Q: What chemical problem does this site pose for a binder?

A: The target, a DUF4412 domain-containing protein from Cytophagales, presents two kinds of surface. One is a strand rich in lysine and arginine, and the other is a greasy patch of leucine, methionine and phenylalanine on a helix and a loop. A binder spanning them has to accommodate both. All structures and outcomes here are computed, and none has been tested by experiment.

Q: We begin with a helical minibinder of 73 residues. Each round changes the parent, meaning the best binder so far.

Target: MKNVIRLTFVAVVMLLAYSAKSQEFVTPSNVFSHQKDAFITLTDGTELVCKVDKIKRKKGLIKSIRVEVDGVERDLMPSEVSFMYLPPNALDNMMKVTEFVNKANQWSNEKLNRDLLNQGLAYFEQTEVQIKKKKTMTMLMQLLNPSFSGGVKVYHDPFAKETASVGVGGFTLAGGIAKSYFVQKGDGPAEMFEKKKYNKNFEQFWSDCESVLNAEKKGWSNFNEHVFTYDQECIK

Starting binder: SEEEKRRLEALLREMIRVHRDETALFTARAAAAIEAAGGNLDDGDREDLNISLQALIDFGKRIVALYEHIQRM

Computed backbone of the complex, before any changes:
């Protein structure tokens, strides 16, 4: 937000965002600042203000996080972290589209720190993820719809492929739309959620929300709009 | 328009500055990690550095794309 991105470029992106009656997913962050503060809440309630030293991953998912708290290194496992806010590096900050989260008046997920999210920090939370038909694992997953996550939580899939890029005047502002997410609806684990299956599964997935079932646009490129509609009109 | 072109040129200069600074930070981090591991990084450390490197590569491609766009204006 405090980037030196110039007015016309930002204004065009903002106009594109205003054309829909919905909120956009936040751009996922993959590289984090080692110099800015991270905010980590452990499962025992301990709150850390720390610097991220490194993030070790296995198959794209966080395996461990090394942080520095008051000059002392500490390794954290996903099972120890309830949630965290990680500061994107300067590259990710410049590539982000101005996000809708700053414009939402009310957030259906009231547990989230709006000040940190409005500063651009990436939110991760511990969740159960379906990895096999009979197996889940506890993971730290990046939430992409923080301002409209009361009924459906959309998590980053670090291996997601993308559609064709979208840009202004032939210049690409951001990558394309992700072709998959991990999605949690209801009380079950987050599950792989793919573009290629969306049309077939649309009615079953949204069967509890007439507003989404009656949407004029039902394609994958409207999935964020469908999640937003569900959050506004169909959560209990 | 000429005002839009000037704004994009300013964005291009800022992207170049950020890319240069983040490249220097990456280089220092990679050197320090390799030295601390005695030249034998494990798979997790290599993946962490590779993710950072890929971000630099992708950003550089966007710098070139913006430059080319400005040239066509």
């Amino acid at each position: 937000m405090k980037n030196v991105i110039r007015l016309t470029f930002v204004a065009v992106v903002m106009l594109l965002a205003y054309s829909a009656k919905s909120q956009e997913f936040v751009t996922p962050s993959n590289v984090f600042s080692h110099q800015k503060d991270a905010f980590i809440t452990l499962t025992d309630g301990t709150e850390l203000v720390c610097k991220v030293d490194k993030i070790k991953r296995k198959k794209g998912l966080i395996k461990s996080i090394r942080v520095e708290v008051d000059g002392v290194e500490r390794d954290l496992m996903p099972s120890e972290v309830s949630f965290m806010y990680l500061p994107p590096n300067a590259l990710d900050n410049m590539m982000k589209v101005t996000e809708f989260v700053n414009k939402a008046n009310q957030w259906s997920n009231e547990k989230l720190n709006r000040d940190l999210l409005n500063q651009g920090l990436a939110y991760f939370e511990q969740t159960e993820v379906q990895i096999k038909k009979k197996k889940t694992m506890t993971m730290l997953m990046q939430l992409l719809n923080p301002s409209f996550s009361g009924g459906v939580k959309v998590y980053h899939d670090p291996f997601a492929k993308e559609t064709a890029s979208v840009g202004v005047g032939g210049f690409t502002l951001a990558g394309g739309i992700a072709k998959s997410y991990f999605v949690q609806k209801g009380d079950g684990p987050a599950e792989m959620f793919e573009k290629k299956k969306y049309n077939k599964n649309f009615e079953q997935f949204w069967s509890d929300c007439e507003s989404v079932l009656n949407a004029e646009k039902k394609g994958w490129s409207n999935f964020n709009e469908h999640v937003f509609t569900y959050d506004q009109e169909c959560i209990k | 328009s000429e005002e839009e072109k000037r704004r994009l040129e300013a964005l291009l200069r800022e992207m170049i500055r950020v890319h240069r600074d983040e490249t220097a930070l990456f280089t220092a981090r990679a050197a320090a990690a390799i030295e601390a591991a005695g030249g034998n990084l494990d798979d997790g450390d290599r993946e962490d550095l590779n993710i950072s490197l890929q971000a630099l590569i992708d950003f550089g491609k966007r710098i070139v794309a913006l430059y080319e766009h400005i040239q066509r204006m």

What happens with A10L, L11N, E22D and E47D?

A: They are predicted to weaken binding greatly, and no reliable pose emerges. In the parent, E22 on helix 1 lies against the target's A90 and L91, and E47 on helix 2 against its R57, while A10 and L11 make little contact. Aspartate may fall short of those partners, but no single change can be blamed.

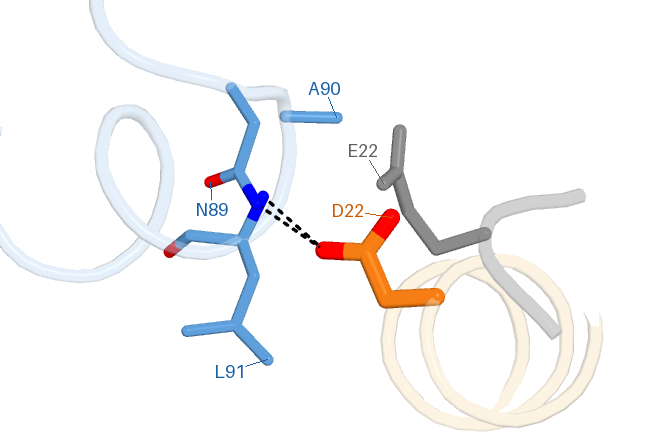
E22D near the target's N89, A90 and L91, with the old side chain gray, the new one orange and target residues blue. Dashes in these pictures mark polar contacts in a single prediction; the discussion ignores those that don't recur across predictions.

Q: What about F26Y, on helix 1?

A: Predicted binding is essentially unchanged. Neither ring makes steady contact with the target, so the added hydroxyl presumably has little to act on. The parent stays.

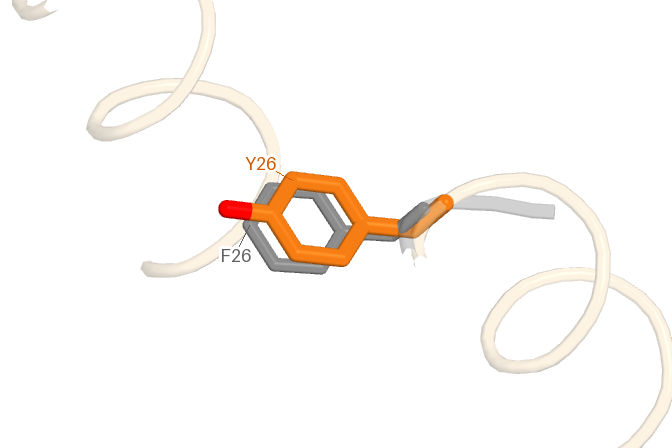
F26Y, with no target residue near enough to draw.

Q: And D42E, in the loop between the helices?

A: This is predicted to strengthen binding, and the variant becomes the parent. Both acids form a salt bridge with the target's K56. The binder's G44 now also makes a backbone hydrogen bond with the target's R57, while D45 settles against K56 and V18 reaches the target's L91. Glutamate's extra methylene may let the loop sit better along the strand while keeping the charge pair.

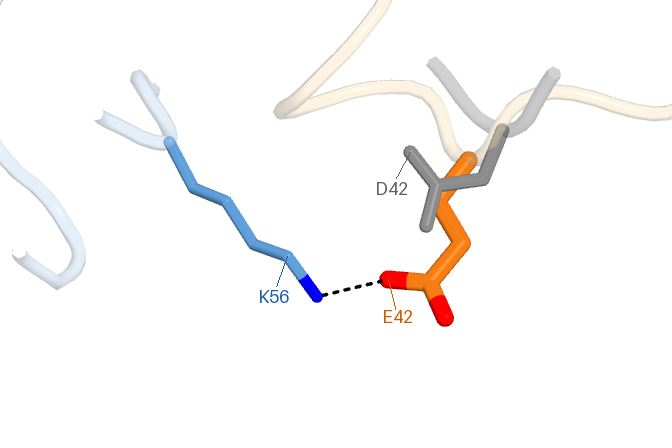
D42E beside the target's K56.

Q: How do L11Y, M15I, E22D and L66Y fare together?

A: Binding is predicted to weaken sharply, with no dependable pose. The parent's M15 rests on the target's M94, which L11 only grazes. Its E22 hydrogen-bonds to the target's N89, and L66 on helix 2 meets F171. Bulkier or less flexible side chains may fit this patch poorly, though their effects cannot be separated.

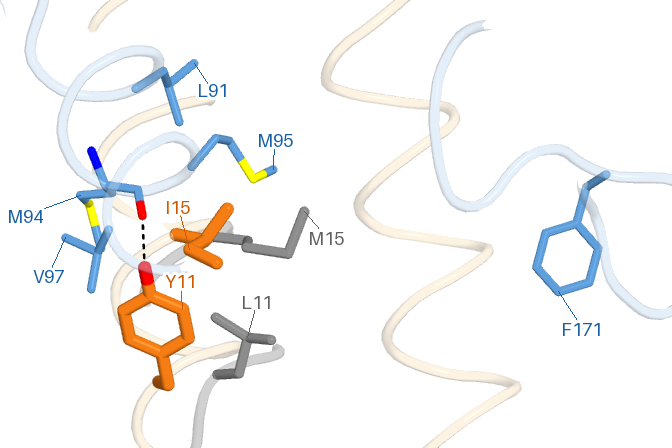
L11Y and M15I near the target's L91, M94, M95 and F171.

Q: What comes of M15Y, V18W, E22K and L66V?

A: A large predicted weakening of binding follows, and the pose is uncertain. The parent's small V18 sits against the target's A90, L91 and M94, where tryptophan may be too big. The contacts of M15, E22 and L66 are also at stake, so the parent stays without a clear culprit.

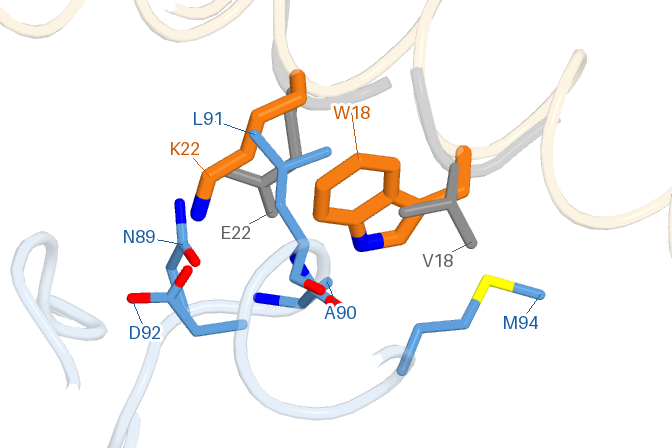
V18W and E22K, overlaid on the parent's pose, near the target's N89, A90, L91 and M94.

Q: Next, E14K, R29I, A55V and R62Q?

A: These are predicted to weaken binding severely, leaving no trustworthy pose. The parent's R29 hydrogen-bonds to the target's H34 and pairs with its D53, neither of which an isoleucine side chain can do. Elsewhere, E14 touches the target's M94, R62 reaches M95 and the T172 backbone, and A55 makes only slight contact. Losing R29 is one plausible cause.

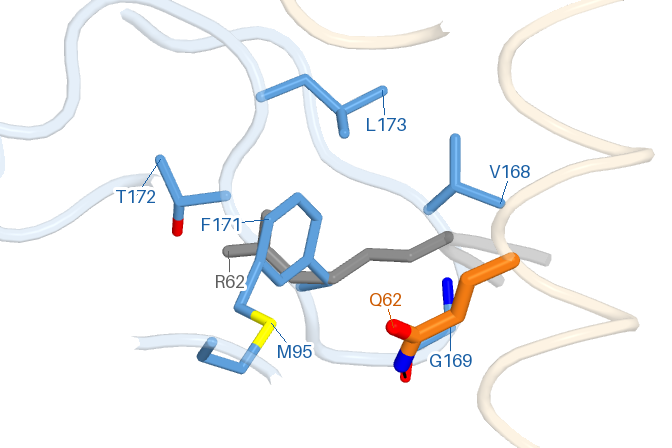
R62Q near the target's M95, F171, T172 and L173.

Q: What do E14I, M15F, H19F and F59N do?

A: The set is expected to weaken binding heavily, and no convincing pose forms. The parent's F59 covers the target's L91, M94 and M95, with E14 and M15 also on M94 and H19 brushing L91. A small, polar asparagine probably covers that patch badly, but it is not tested alone.

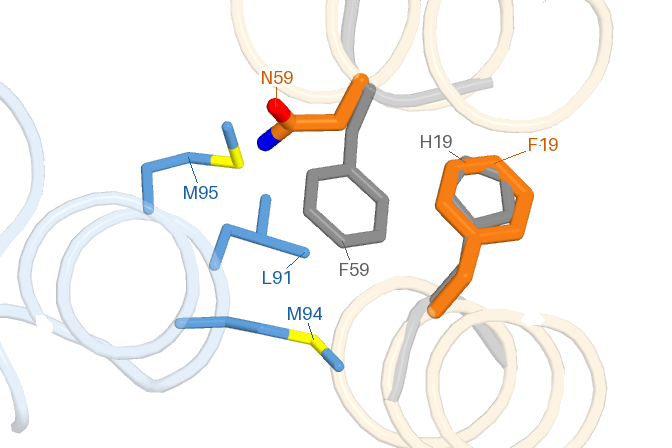
F59N and H19F, overlaid on the parent's pose, near the target's L91, M94 and M95.

Q: And L25K, E42A, L56I and R62L?

A: They are predicted to weaken binding, and the pose shifts. Alanine at 42 loses the salt bridge to the target's K56, and leucine at 62 loses its M95 and T172. I56 only skims the target's L91, where L56 rested, and position 25 stays marginal. The binder's E22 and G44 lose hydrogen bonds too. These losses probably add up, and the parent stays.

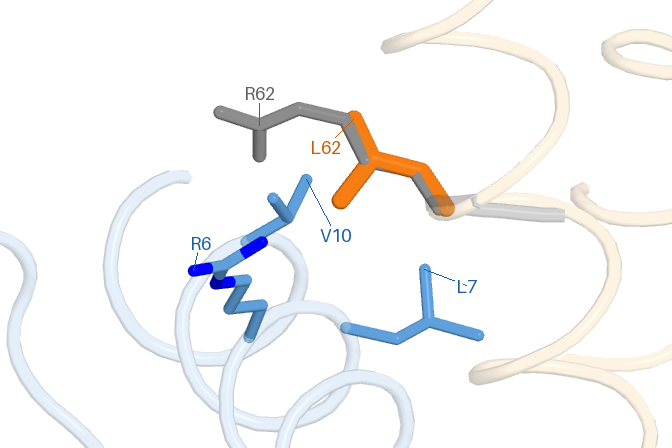
R62L, with the old binder overlaid on the new pose, near the target's R6, L7 and V10.

Q: How about D48Y, I51D, S52T and F59I, all on helix 2?

A: A steep weakening of binding is predicted, with no reliable pose. The parent's D48 forms a salt bridge with the target's R57, I51 leans on that arginine, S52 touches V31, and F59 covers the helical patch. Removing both that acid and the aromatic ring may disturb both surfaces at once.

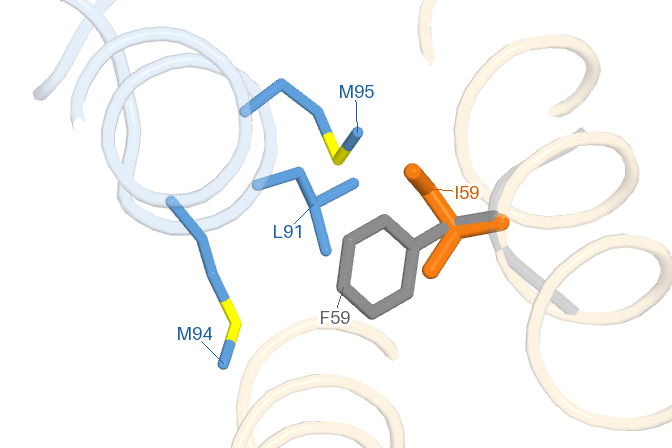
F59I, overlaid on the parent's pose, near the target's L91, M94 and M95.

Q: What does I51V do alone?

A: It is predicted to weaken binding, so the parent stays. Valine keeps the target's R57 and adds N30, and the binder's D45 and D48 gain polar contacts. However, the G44 backbone bond to R57 goes, as does E47's contact with the target's K58. In this setting, the smaller side chain may seat the helix differently on the strand.

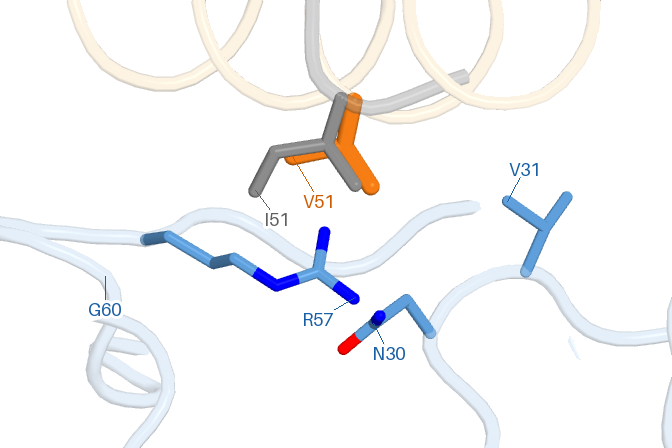
I51V near the target's N30, V31, R57 and G60.

Q: What follows from E22D, E47K, L56Q and L66F?

A: Binding is predicted to weaken drastically, and the pose cannot be trusted. The parent's E47 lies along the target's R57, K58 and K59 and hydrogen-bonds to the K59 and G60 backbone, so lysine there may be repelled. Glutamine at 56 also puts a polar group where leucine meets the target's L91. The changes at 22 and 66 could contribute too.

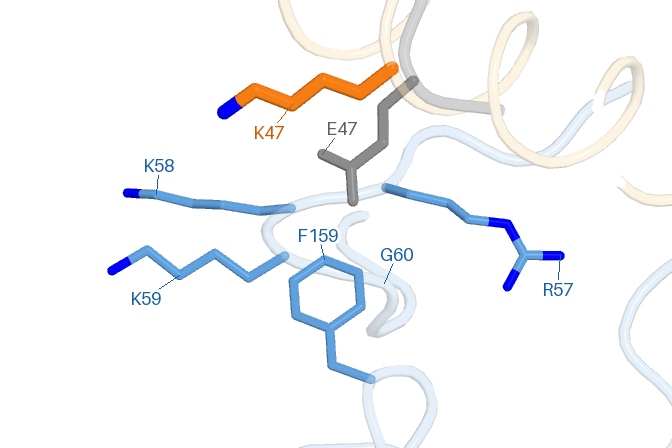
E47K, overlaid on the parent's pose, near the target's R57, K58, K59 and G60.

Q: And I51V, S52Q, A55G and R62K?

A: Together they are predicted to strengthen binding, and all four pass into the new parent. K62 keeps the target's M95, adds L173 and hydrogen-bonds to the backbone of L173 instead of T172. The binder's M15 also reaches L173. V51 touches the target's N30 and R57, Q52 stays on V31, and G55 makes little contact. A closer fit to the L173 loop may help, but no change can be credited alone. Since I51V is unfavorable by itself, its neighbors evidently offset or alter its effect.

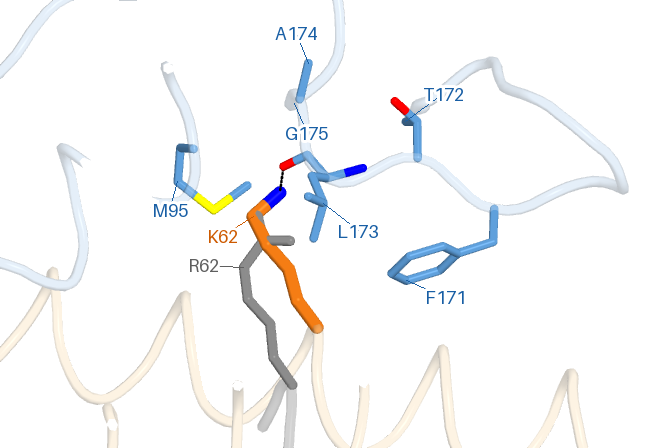
R62K near the target's M95, T172 and L173.

Q: What about M15Q, E42K, V51A and L66E?

A: The prediction is that they weaken binding substantially, with no credible pose. Lysine replaces the acid paired with the target's K56, and alanine offers less surface to its N30 and R57. Polar side chains also replace M15 and L66, which cover the target's M94, L173 and F171. Any of these could be costly.

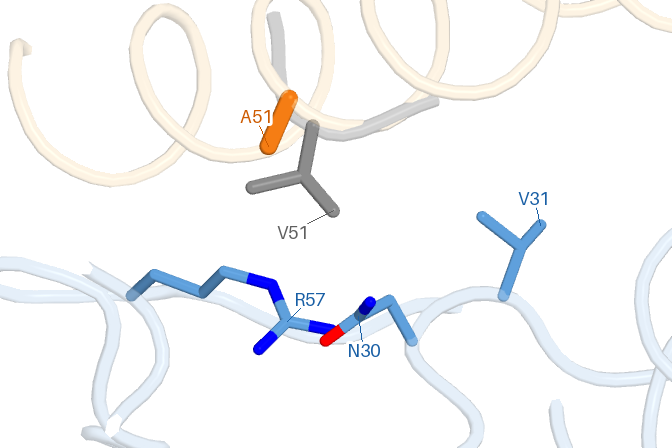
V51A, overlaid on the parent's pose, near the target's N30, V31 and R57.

Q: How does Q52L fare?

A: This one change is predicted to weaken binding greatly. Leucine still touches the target's V31, but the binder's R29 loses its salt bridge to D53, G44 its bond to R57, and D45 its packing on K56. Serine and glutamine are both accommodated here, so a polar side chain may suit the spot, though the local contact does not explain so large a loss.

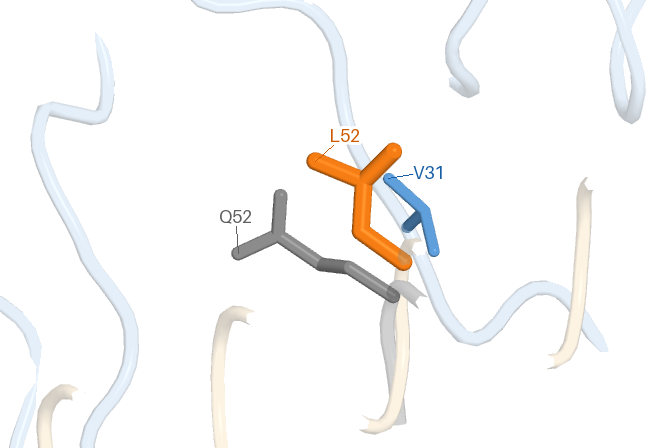
Q52L beside the target's V31.

Q: And D48K?

A: It is predicted to weaken binding sharply, and no reliable pose remains. The parent's D48 lies against the target's I55 and forms a salt bridge with R57. Lysine cannot make that pair and probably adds repulsion from the basic strand.

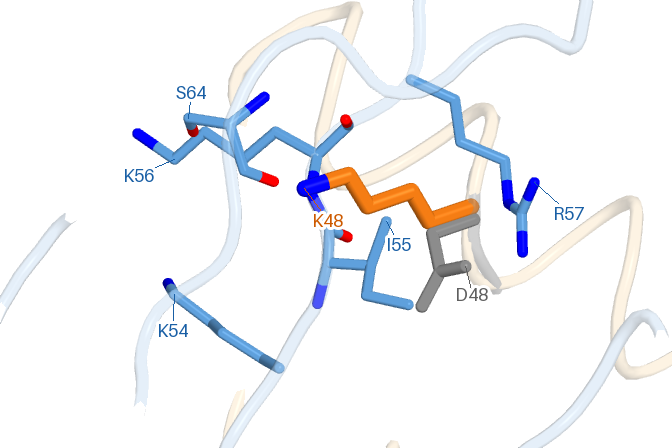
D48K, overlaid on the parent's pose, near the target's K54, I55, K56 and R57.

Q: What about D48Y?

A: Tyrosine, too, is predicted to weaken binding by a wide margin. It hydrogen-bonds to the target's H34 and rests on K54 and I55, but the R57 salt bridge disappears, along with strand contacts from the binder's G44, D45 and E47. Since both a neutral and a positive replacement do badly, the acid itself probably matters.

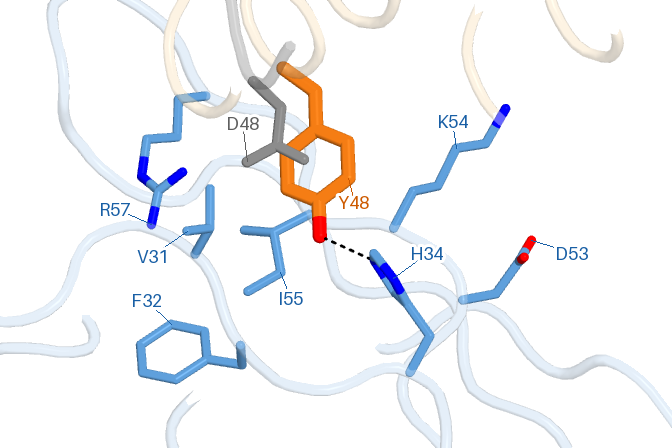
D48Y near the target's H34, K54, I55 and R57.

Q: Which design comes out best?

A: It carries D42E, I51V, S52Q, A55G and R62K. It is predicted to bind far more strongly than the starting design, with a confidently modelled interface.

Final binder: SEEEKRRLEALLREMIRVHRDETALFTARAAAAIEAAGGNLEDGDREDLNVQLQGLIDFGKKIVALYEHIQRM

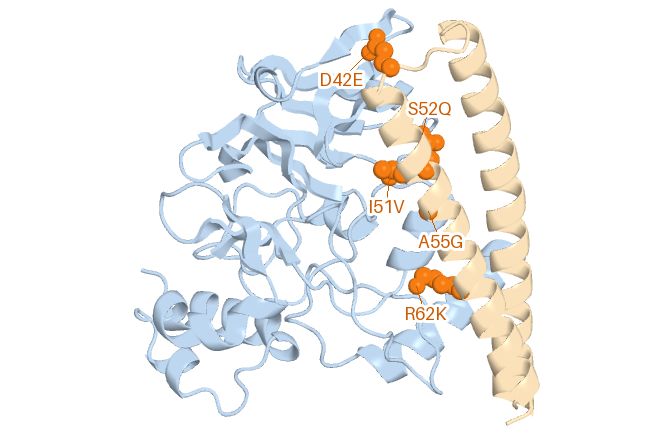
The final complex, with the target pale blue, the binder pale orange and side chains that differ from the start as orange spheres.

Q: So what does this target want from a binder?

A: The predictions favor acids along the target's basic strand: the binder's D48 against R57, E42 against K56, D45 against K54, and E47 beside R57 and K58. Single changes support aspartate at 48, glutamate over aspartate at 42, and glutamine over leucine at 52. The backbone bond from the binder's G44 to the target's R57 recurs in the better designs.

On the greasy surface, the models favor the binder's nonpolar M15, V18, L56 and F59 over the target's A90, L91, M94 and M95, with L66 on F171. The binder's E22, R29, K62 and H69 add hydrogen bonds around it and beside the strand. Evidence for these positions comes only from contacts and grouped changes, so it is less firm.

The predictions argue against positive charges facing the strand, against trading the R57 salt bridge for a bulky ring and, more tentatively, against polar or oversized replacements on the greasy patch.